The surface we set our eyes on here belongs to N5-carboxyaminoimidazole ribonucleotide mutase: two largely hydrophobic strands, the helices beside them, and a rim of charged side chains. A 64-residue minibinder covered it by pairing its own strands with the target's and laying a helix alongside.

The target sequence: MPNEKDLEVMNESVKTLRTFRVCCEVVVISAHRSPEQMIEYAKSARKRGIEVIIATASGAAHLPGMIAAFTTLPVIAVPLRSSFLDGLDSVLSILQMPIGVPVATVSVNGARNAAILACQMLSLHNENVRHQLDKLKTSLAEQVKQEATNVRSKSPIT

The starting binder: GPDMVILERSPEDDPDAPVGVAIVVEVDDGVELTPESVLRVLRGLLEDDEDDARSWIARVRAVP

Modelled complex:
């Protein structure tokens, strides 16, 4: 199932949001169905409590841009790796957004960073999320220090 | 039949917590899109991946 791998990639966003104790919903939309439900979903998202939308972009996918056109919520695109151009086609489609319809993007298959970015946006008003982000940044800084120490201790030069 | 299925993840001890983030994924033509097919795929991924100090639940529904 080709789309099963896309869901597997995006499960990294779900897992990351779980570590920040942020509830999410995964919305699966059929490509051959009417886009009217996508539009209504985007229009109603804010009043339903959604604060950030993460959307996949594959091939000639216009999904993130179409969502962004119908909401004032921030939209983060995750370009997906494909057999054609390794996902560069998805990145290029995201970059073509018209004035007034911005879409943020992360790297190809960057589902974890999309979730972290969403959490950064939530942290502007959510203290628990901000605290978890502070812990993540502290942990990353300690990991960098430890890795630098390990490299120096293994170097025969000094 | 439905062309949109939503799976919500929330803590078992707070199932009514507000959903703050939507993750929107498009599937290709010919993919079976039902609550059962989505749950089958995502349940396997979710159950295989993590131990957590708190249980999380998944609720799935079709959007008519």
């Amino acid at each position: 199932m080709p789309n099963e791998k896309d869901l597997e990639v995006m499960n990294e966003s779900v897992k990351t949001l779980r570590t920040f104790r942020v509830c999410c919903e995964v919305v699966v939309i059929s490509a051959h169905r009417s886009p009217e439900q996508m539009i209504e979903y985007a229009k109603s998202a804010r009043k339903r409590g959604i604060e950030v939308i993460i959307a996949t972009a594959s091939g000639a996918a216009h999904l993130p841009g179409m969502i962004a056109a119908f909401t004032t919520l921030p939209v983060i695109a995750v370009p997906l790796r494909s057999s054609f151009l390794d996902g560069l086609d998805s990145v290029l489609s995201i970059l073509q957004m018209p004035i007034g319809v911005p879409v943020a993007t992360v790297s190809v298959n960057g589902a974890r960073n999309a979730a972290i970015l969403a959490c950064q946006m939530l942290s502007l008003h959510n203290e628990n999320v901000r605290h978890q982000l502070d812990k993540l940044k502290t942990s990353l800084a300690e990991q960098v220090k430890q890795e630098a120490t390990n490299v120096r201790s293994k170097s025969p030069i000094t | 039949g439905p062309d949109m299925v939503i799976l919500e993840r929330s803590p078992e001890d707070d199932p009514d917590a507000p959903v703050g983030v939507a993750i929107v994924v498009e599937v290709d033509d010919g993919v079976e899109l039902t609550p059962e097919s989505v749950l089958r795929v995502l349940r396997g991924l979710l159950e295989d991946d993590e131990d957590d100090a708190r249980s999380w639940i998944a609720r799935v529904r079709a959007v008519p």

Every structure and binding effect I describe was computed, not measured. A script chose the substitutions, making each candidate from the best binder so far, the working design.

## Candidate 1

We begin with Leu7→Trp and Val21→Ile, which were predicted to reduce binding. Both positions kept their backbone hydrogen bonds. The tryptophan added packing against target Val14 and Val26, while the isoleucine reached beyond target Leu17 and Ile54 to Val22, Ala118 and Leu122. Crowding may have outweighed the added contact, but neither substitution was tested alone.

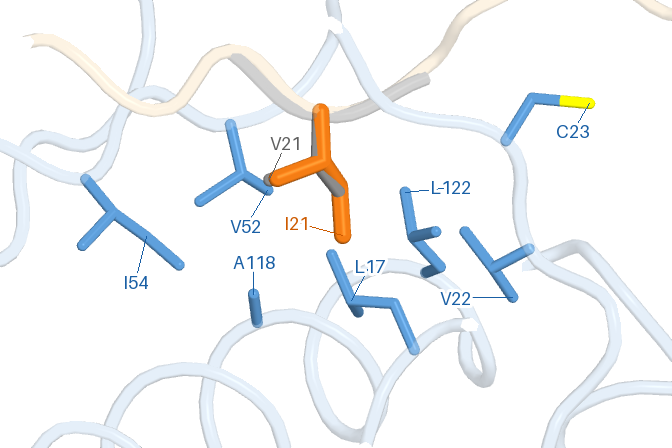
Val21→Ile near target Leu17, Ile54 and Leu122, with the old side chain gray, the new one orange and target residues blue. Throughout, dashed lines are the polar contacts of just the one model drawn; the description keeps to bonds found in a majority of the models.

## Candidate 2

With Leu7→Ile and Ala22→Gln, predicted affinity seemed about the same. Binder position 7 still paired with target Val26 through its backbone. The glutamine gave up alanine's contacts with target Tyr41 and Ile53, but met Val27 and hydrogen-bonded to Glu25, plausibly an even trade. The starting binder stayed.

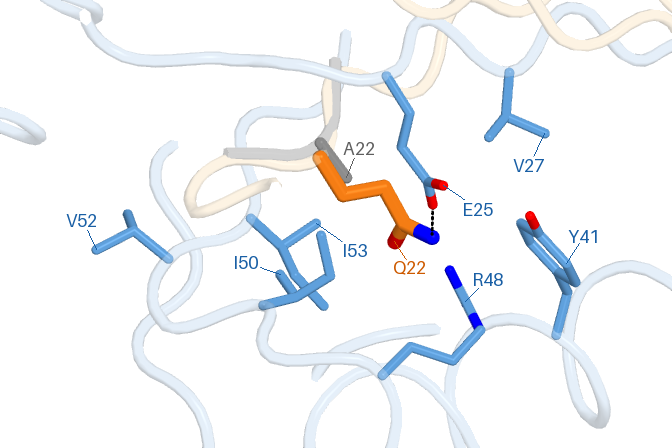
Ala22→Gln among target Glu25, Val27, Tyr41 and Ile50.

## Candidate 3

Modelled binding with Gly30→Leu, Leu33→Phe and Leu45→Ile trailed that of the working design. Binder position 30 remained out of steady contact, and position 33 kept its partners. Position 45 moved from target Glu8 and Asn11 to Met10, which binder Ile23 and Val25 stopped touching. That rearrangement may have been the cost.

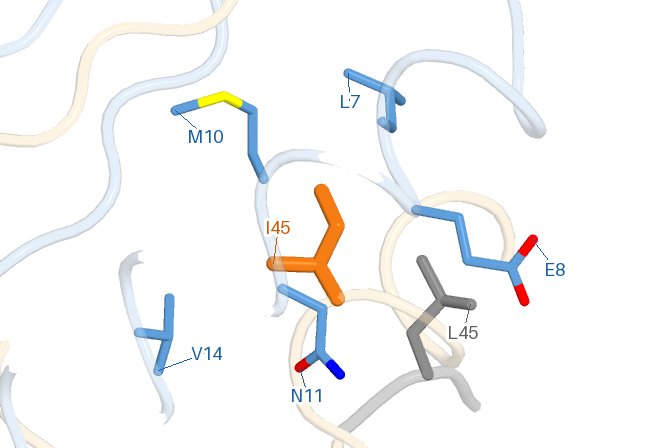
Leu45→Ile near target Glu8, Met10 and Asn11, with the old binder laid onto the new pose.

## Candidate 4

For Ile23→Pro with Leu46→Glu, the predicted consequence was a large loss of binding. The variant could not be placed reliably. Binder Leu46 had only grazed the target, whereas Ile23 had nestled among target Met10, Val14 and Ile54 and made backbone hydrogen bonds to Glu25 and Val27. Proline has no amide hydrogen, so it probably broke that pairing.

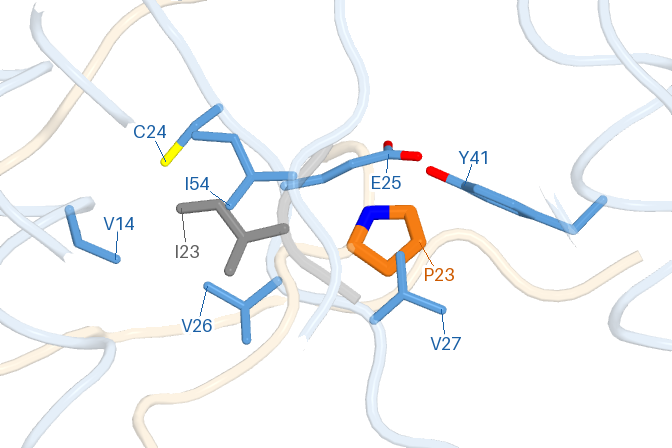
Ile23→Pro near target Glu25, Val26 and Val27, with the variant laid onto the earlier pose.

## Candidate 5

The computed change in binding for Glu8→Arg, Glu12→Pro and Val41→Gly was an increase. Binder Arg8 settled against target Cys23, where the glutamate had only brushed Cys24 and Glu25. Pro12 made no steady contact, and Gly41 largely withdrew from target Glu4 and Leu7. Removing a negative charge near target Glu25 may have helped, though the credit cannot be divided. All three entered the working design.

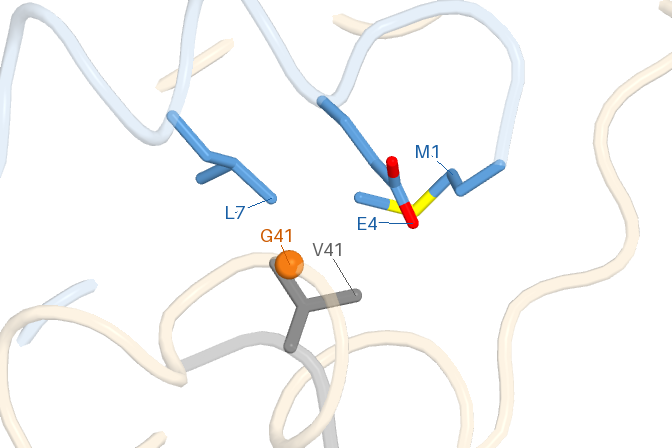
Val41→Gly beside target Met1, Glu4 and Leu7.

## Candidate 6

If Val27→Met and Ala53→Tyr were made, binding would be expected to suffer. The methionine exchanged target Asn3 for Leu7, and the tyrosine reached target Val14 as well as Arg18. Meanwhile, binder Asp28 lost its hydrogen bond to target Asn3, and binder Glu50 its salt bridge to target Arg18. The bulkier side chains perhaps displaced their polar neighbours.

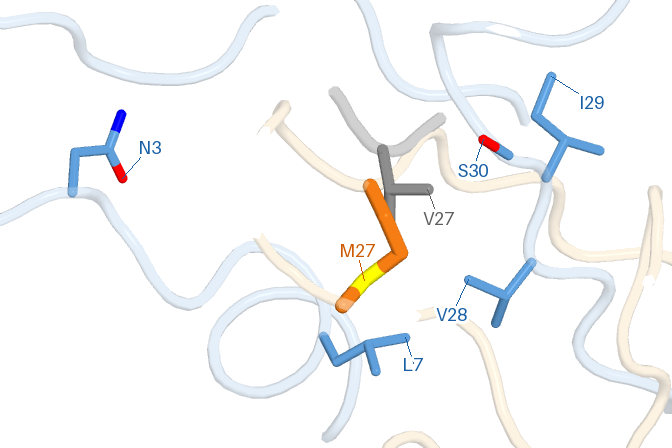
Val27→Met near target Asn3, Leu7 and Val28.

## Candidate 7

Next came Pro2→Leu and Ile23→Met, and the prediction was reduced binding. Binder position 2 still only skimmed target Arg33. The methionine kept all of isoleucine's partners and added target Cys24, so its contacts don't explain the decline. Possibly the strand preferred isoleucine, whose branch near the backbone suits an extended chain.

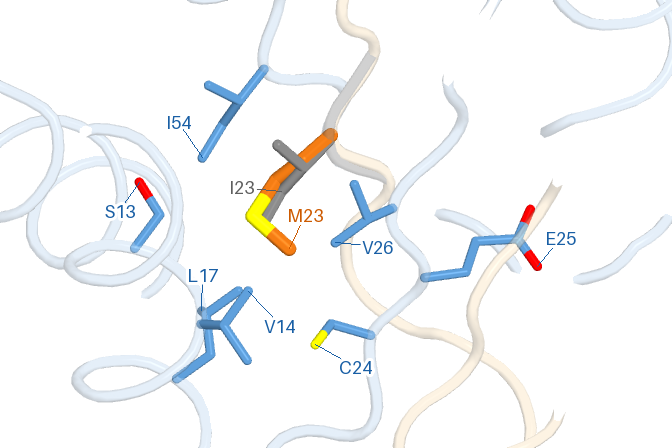
Ile23→Met among target Val14, Leu17, Cys24 and Ile54.

## Candidate 8

With Val19→Pro, Gly20→Val and Ile57→Pro, computed affinity appeared lower. Binder Pro19 lost valine's backbone hydrogen bond to target Ile50, while Val20 kept its pairing and added contact with target Glu51. Position 57 had no steady target contact, but a proline there, in the binder's third strand, could have disturbed the fold.

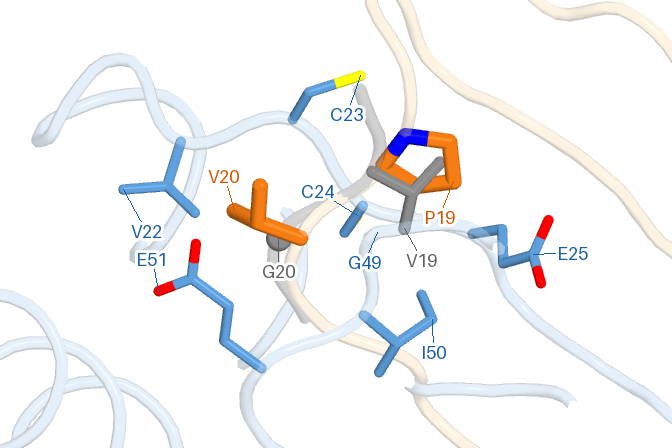
Gly20→Val and Val19→Pro near target Cys23, Ile50 and Glu51.

## Candidate 9

Predicted binding with Gly1→Asp, Pro18→Met and Val24→Thr resembled that of the working design, which was retained. Binder Asp1 stayed peripheral, and Met18 reached target Gly49. The threonine lost packing against target Val27, Ala55 and Leu63, but met Ile29 and added hydrogen bonding to Ile54 and Thr56. Being shaped like valine, it may have fitted while satisfying its hydroxyl.

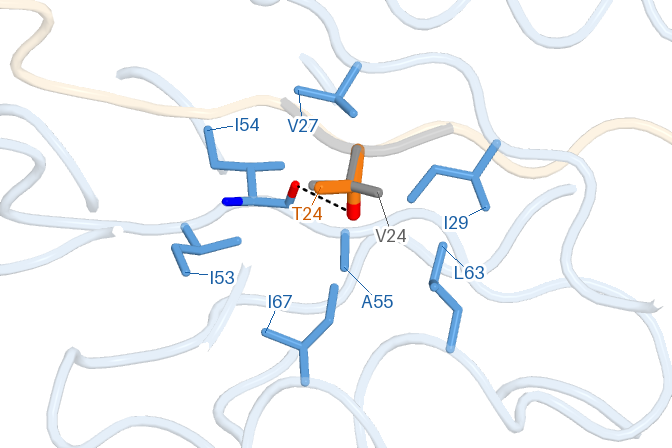
Val24→Thr among target Ile29, Ile54, Leu63 and Ile67.

## Candidate 10

Asp3→Ser, Arg9→Ile and Gly44→Pro brought a predicted gain in complex formation. The serine traded a salt bridge with target Arg33 and contact with Ser34 for packing against Gln37, and the proline made no steady contact. Binder Ile9 kept the backbone bond to target Cys24 and now packed against it and Val14. A hydrophobic side chain plausibly suited that patch better than arginine, though it was not tested alone. All three were carried forward.

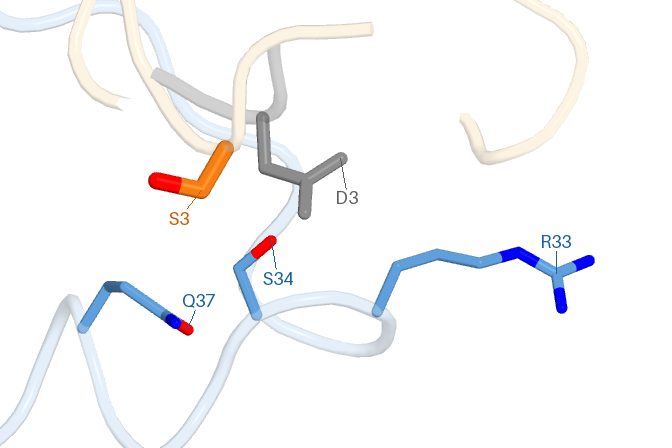
Asp3→Ser beside target Arg33, Ser34 and Gln37.

## Candidate 11

For Ile9→Phe, Gly20→Val and Ala53→Glu, the computed change in binding was essentially none. The phenylalanine held target Val14 and swapped packing on Cys24 for Val26. The valine added target Glu51 and Leu122, and the glutamate found no steady partner. Binder positions 9 and 20 apparently had room to spare, but none of these substitutions was kept.

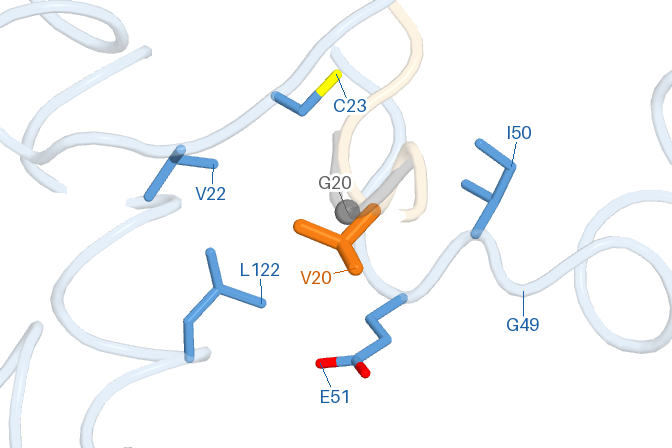
Gly20→Val near target Cys23, Glu51 and Leu122.

## Candidate 12

Making Val24→Lys and Ala53→Gly would, by prediction, compromise binding. Binder Val24 had sat among target Val27, Met38, Ala55, Leu63 and Ile67. Lysine kept the backbone pairing but shifted toward target Tyr41 and Ile53, while the glycine lost only a glancing touch on target Arg18. A charge in such oily surroundings was probably costly.

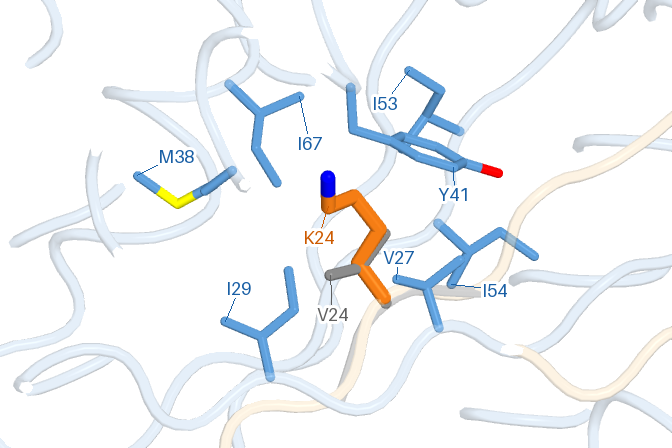
Val24→Lys among target Met38, Tyr41, Ile53 and Ile67.

## Candidate 13

We turn to Val5→Asn, Leu7→Asn and Val21→His, predicted to reduce binding sharply. No dependable arrangement of the complex emerged. Binder positions 5 and 7 had paired with target Val28 and Val26, and Val21 had rested against target Leu17, Val52, Ile54 and Ala118. Asparagine forms strands poorly, and histidine is large and polar for that pocket, so either problem could have contributed.

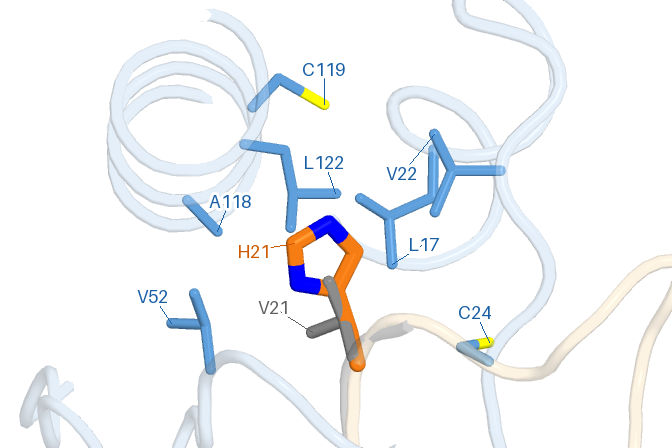
Val21→His among target Leu17, Val52 and Ala118.

## Candidate 14

Modelled affinity seemed lower with Val19→Trp, Ile23→Val and Asp51→Asn. The tryptophan lost the backbone bond to target Ile50, and the asparagine loosened from target Thr19. Binder Val23 still reached target Met10, but no longer Ser13, Val14, Leu17, Val26 or Ile54, suggesting that it was too short for the pocket.

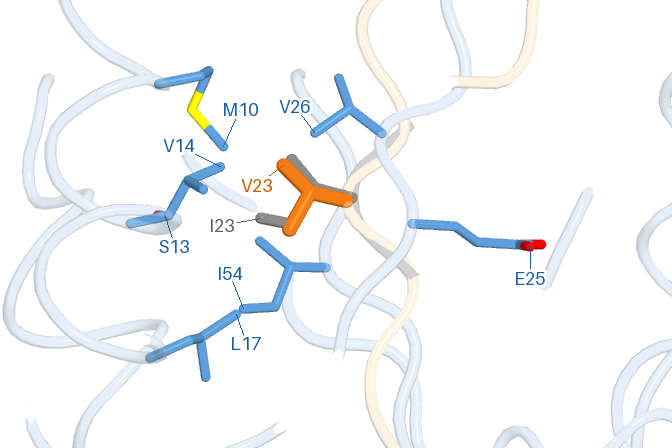
Ile23→Val near target Met10, Val14, Leu17 and Ile54.

## Candidate 15

With Met4→Leu, Ala17→Met and Val19→Tyr, predicted binding fell behind the working design's. The leucine gave up target Gln37 and Tyr41, and the new tyrosine left target Glu25 and Ile50 while picking up Cys23. Binder Met17 gained packing against target Arg21 and Cys23, apparently too little to compensate.

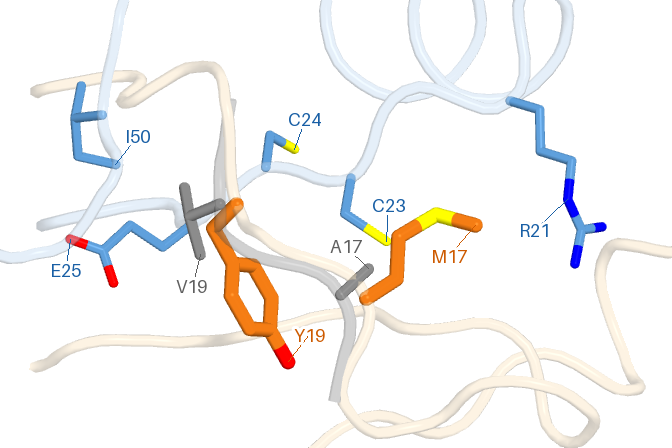
Val19→Tyr and Ala17→Met near target Arg21, Cys23, Glu25 and Ile50.

## Candidate 16

Val25→Ile, Leu45→Ile and Asp51→Glu made no real difference to computed complex formation. Binder position 25 added target Val26, position 45 kept its partners, and position 51 let go of target Thr19. These conservative substitutions were not adopted, but they suggest that Leu45→Ile, also part of candidate 3, need not be harmful.

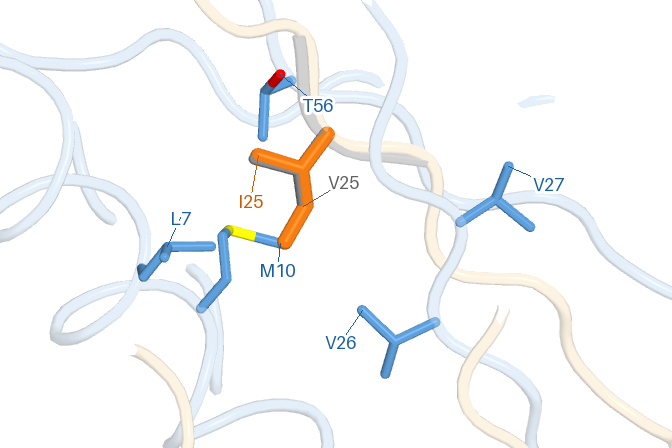
Val25→Ile among target Leu7, Met10, Val26 and Thr56.

## Candidate 17

The predicted change in binding for Ala22→Leu, Val27→Glu and Leu42→Ala was negligible. The new leucine added target Glu25, Val27 and Ile53, and the glutamate hydrogen-bonded to the backbone of target Ala31. Binder Ala42 surrendered packing against target Leu7 and Val26. Gains and losses may have cancelled, and the working design stood.

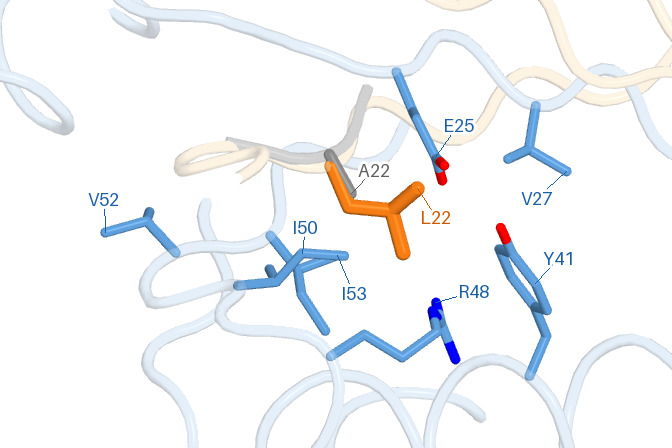
Ala22→Leu among target Glu25, Val27, Tyr41 and Ile53.

## Candidate 18

If Ser37→Thr and Leu45→Val were made, binding would be expected to improve. The threonine just grazed target Leu7. The valine stopped packing against target Arg18 but kept its backbone bond there and added one to Asn11. Binder Gly41 also bonded to target Asn11, and binder Arg40 formed a salt bridge with target Glu4. The shorter side chain perhaps let the helix seat better, though either substitution could have mattered. Both were kept.

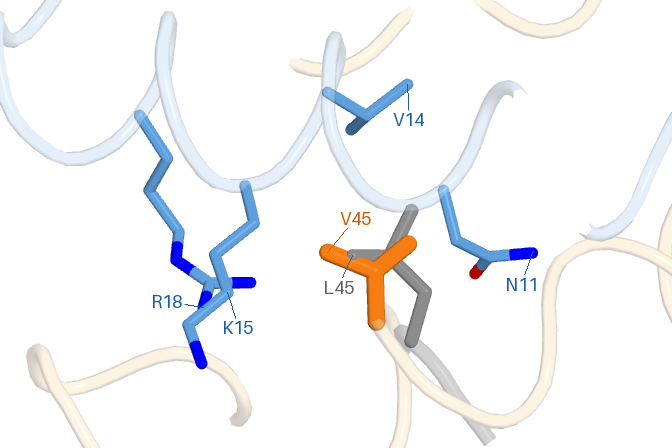
Leu45→Val beside target Asn11, Val14, Lys15 and Arg18.

## What the target asks of a binder

Candidate 18 was the overall best, predicted to bind far better than the start. It carried Asp3→Ser, Glu8→Arg, Arg9→Ile, Glu12→Pro, Ser37→Thr, Val41→Gly, Gly44→Pro and Leu45→Val.

Its sequence: GPSMVILRISPPDDPDAPVGVAIVVEVDDGVELTPETVLRGLRPVLEDDEDDARSWIARVRAVP

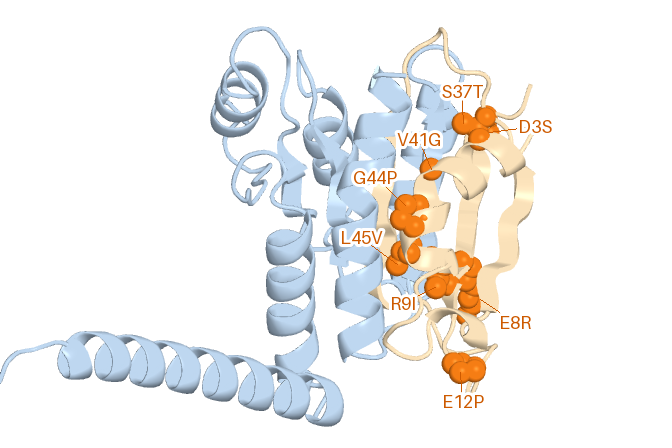
The final complex, with the target pale blue, the binder pale orange and side chains that differ from the start as orange spheres.

Because substitutions always came in groups, these lessons are inferences. The predictions favored intact strand pairing: binder positions 5, 7 and 9 along target Cys24 to Val28, and binder positions 20 to 27 running between the target's two strands. In and beside that second binder strand, they favored closely fitting, branched hydrophobic residues: Val19, Val21, Ile23 and Val24. Threonine was tolerated at 24, as were larger residues at 20, 22 and 25.

The predicted gains came around that core. They accompanied arginine at binder position 8, near target Glu25; a hydrophobic residue at 9, against target Val14; and compact residues at 41 and 45, where the binder's helix met target Asn11.

The predictions argued against proline in the binder's strands, asparagines at 5 and 7, proline or aromatic rings at 19, anything larger than valine at 21, replacing isoleucine at 23, and lysine at 24. What they favored was a snug hydrophobic core left as it was, with adjustments made at its edges.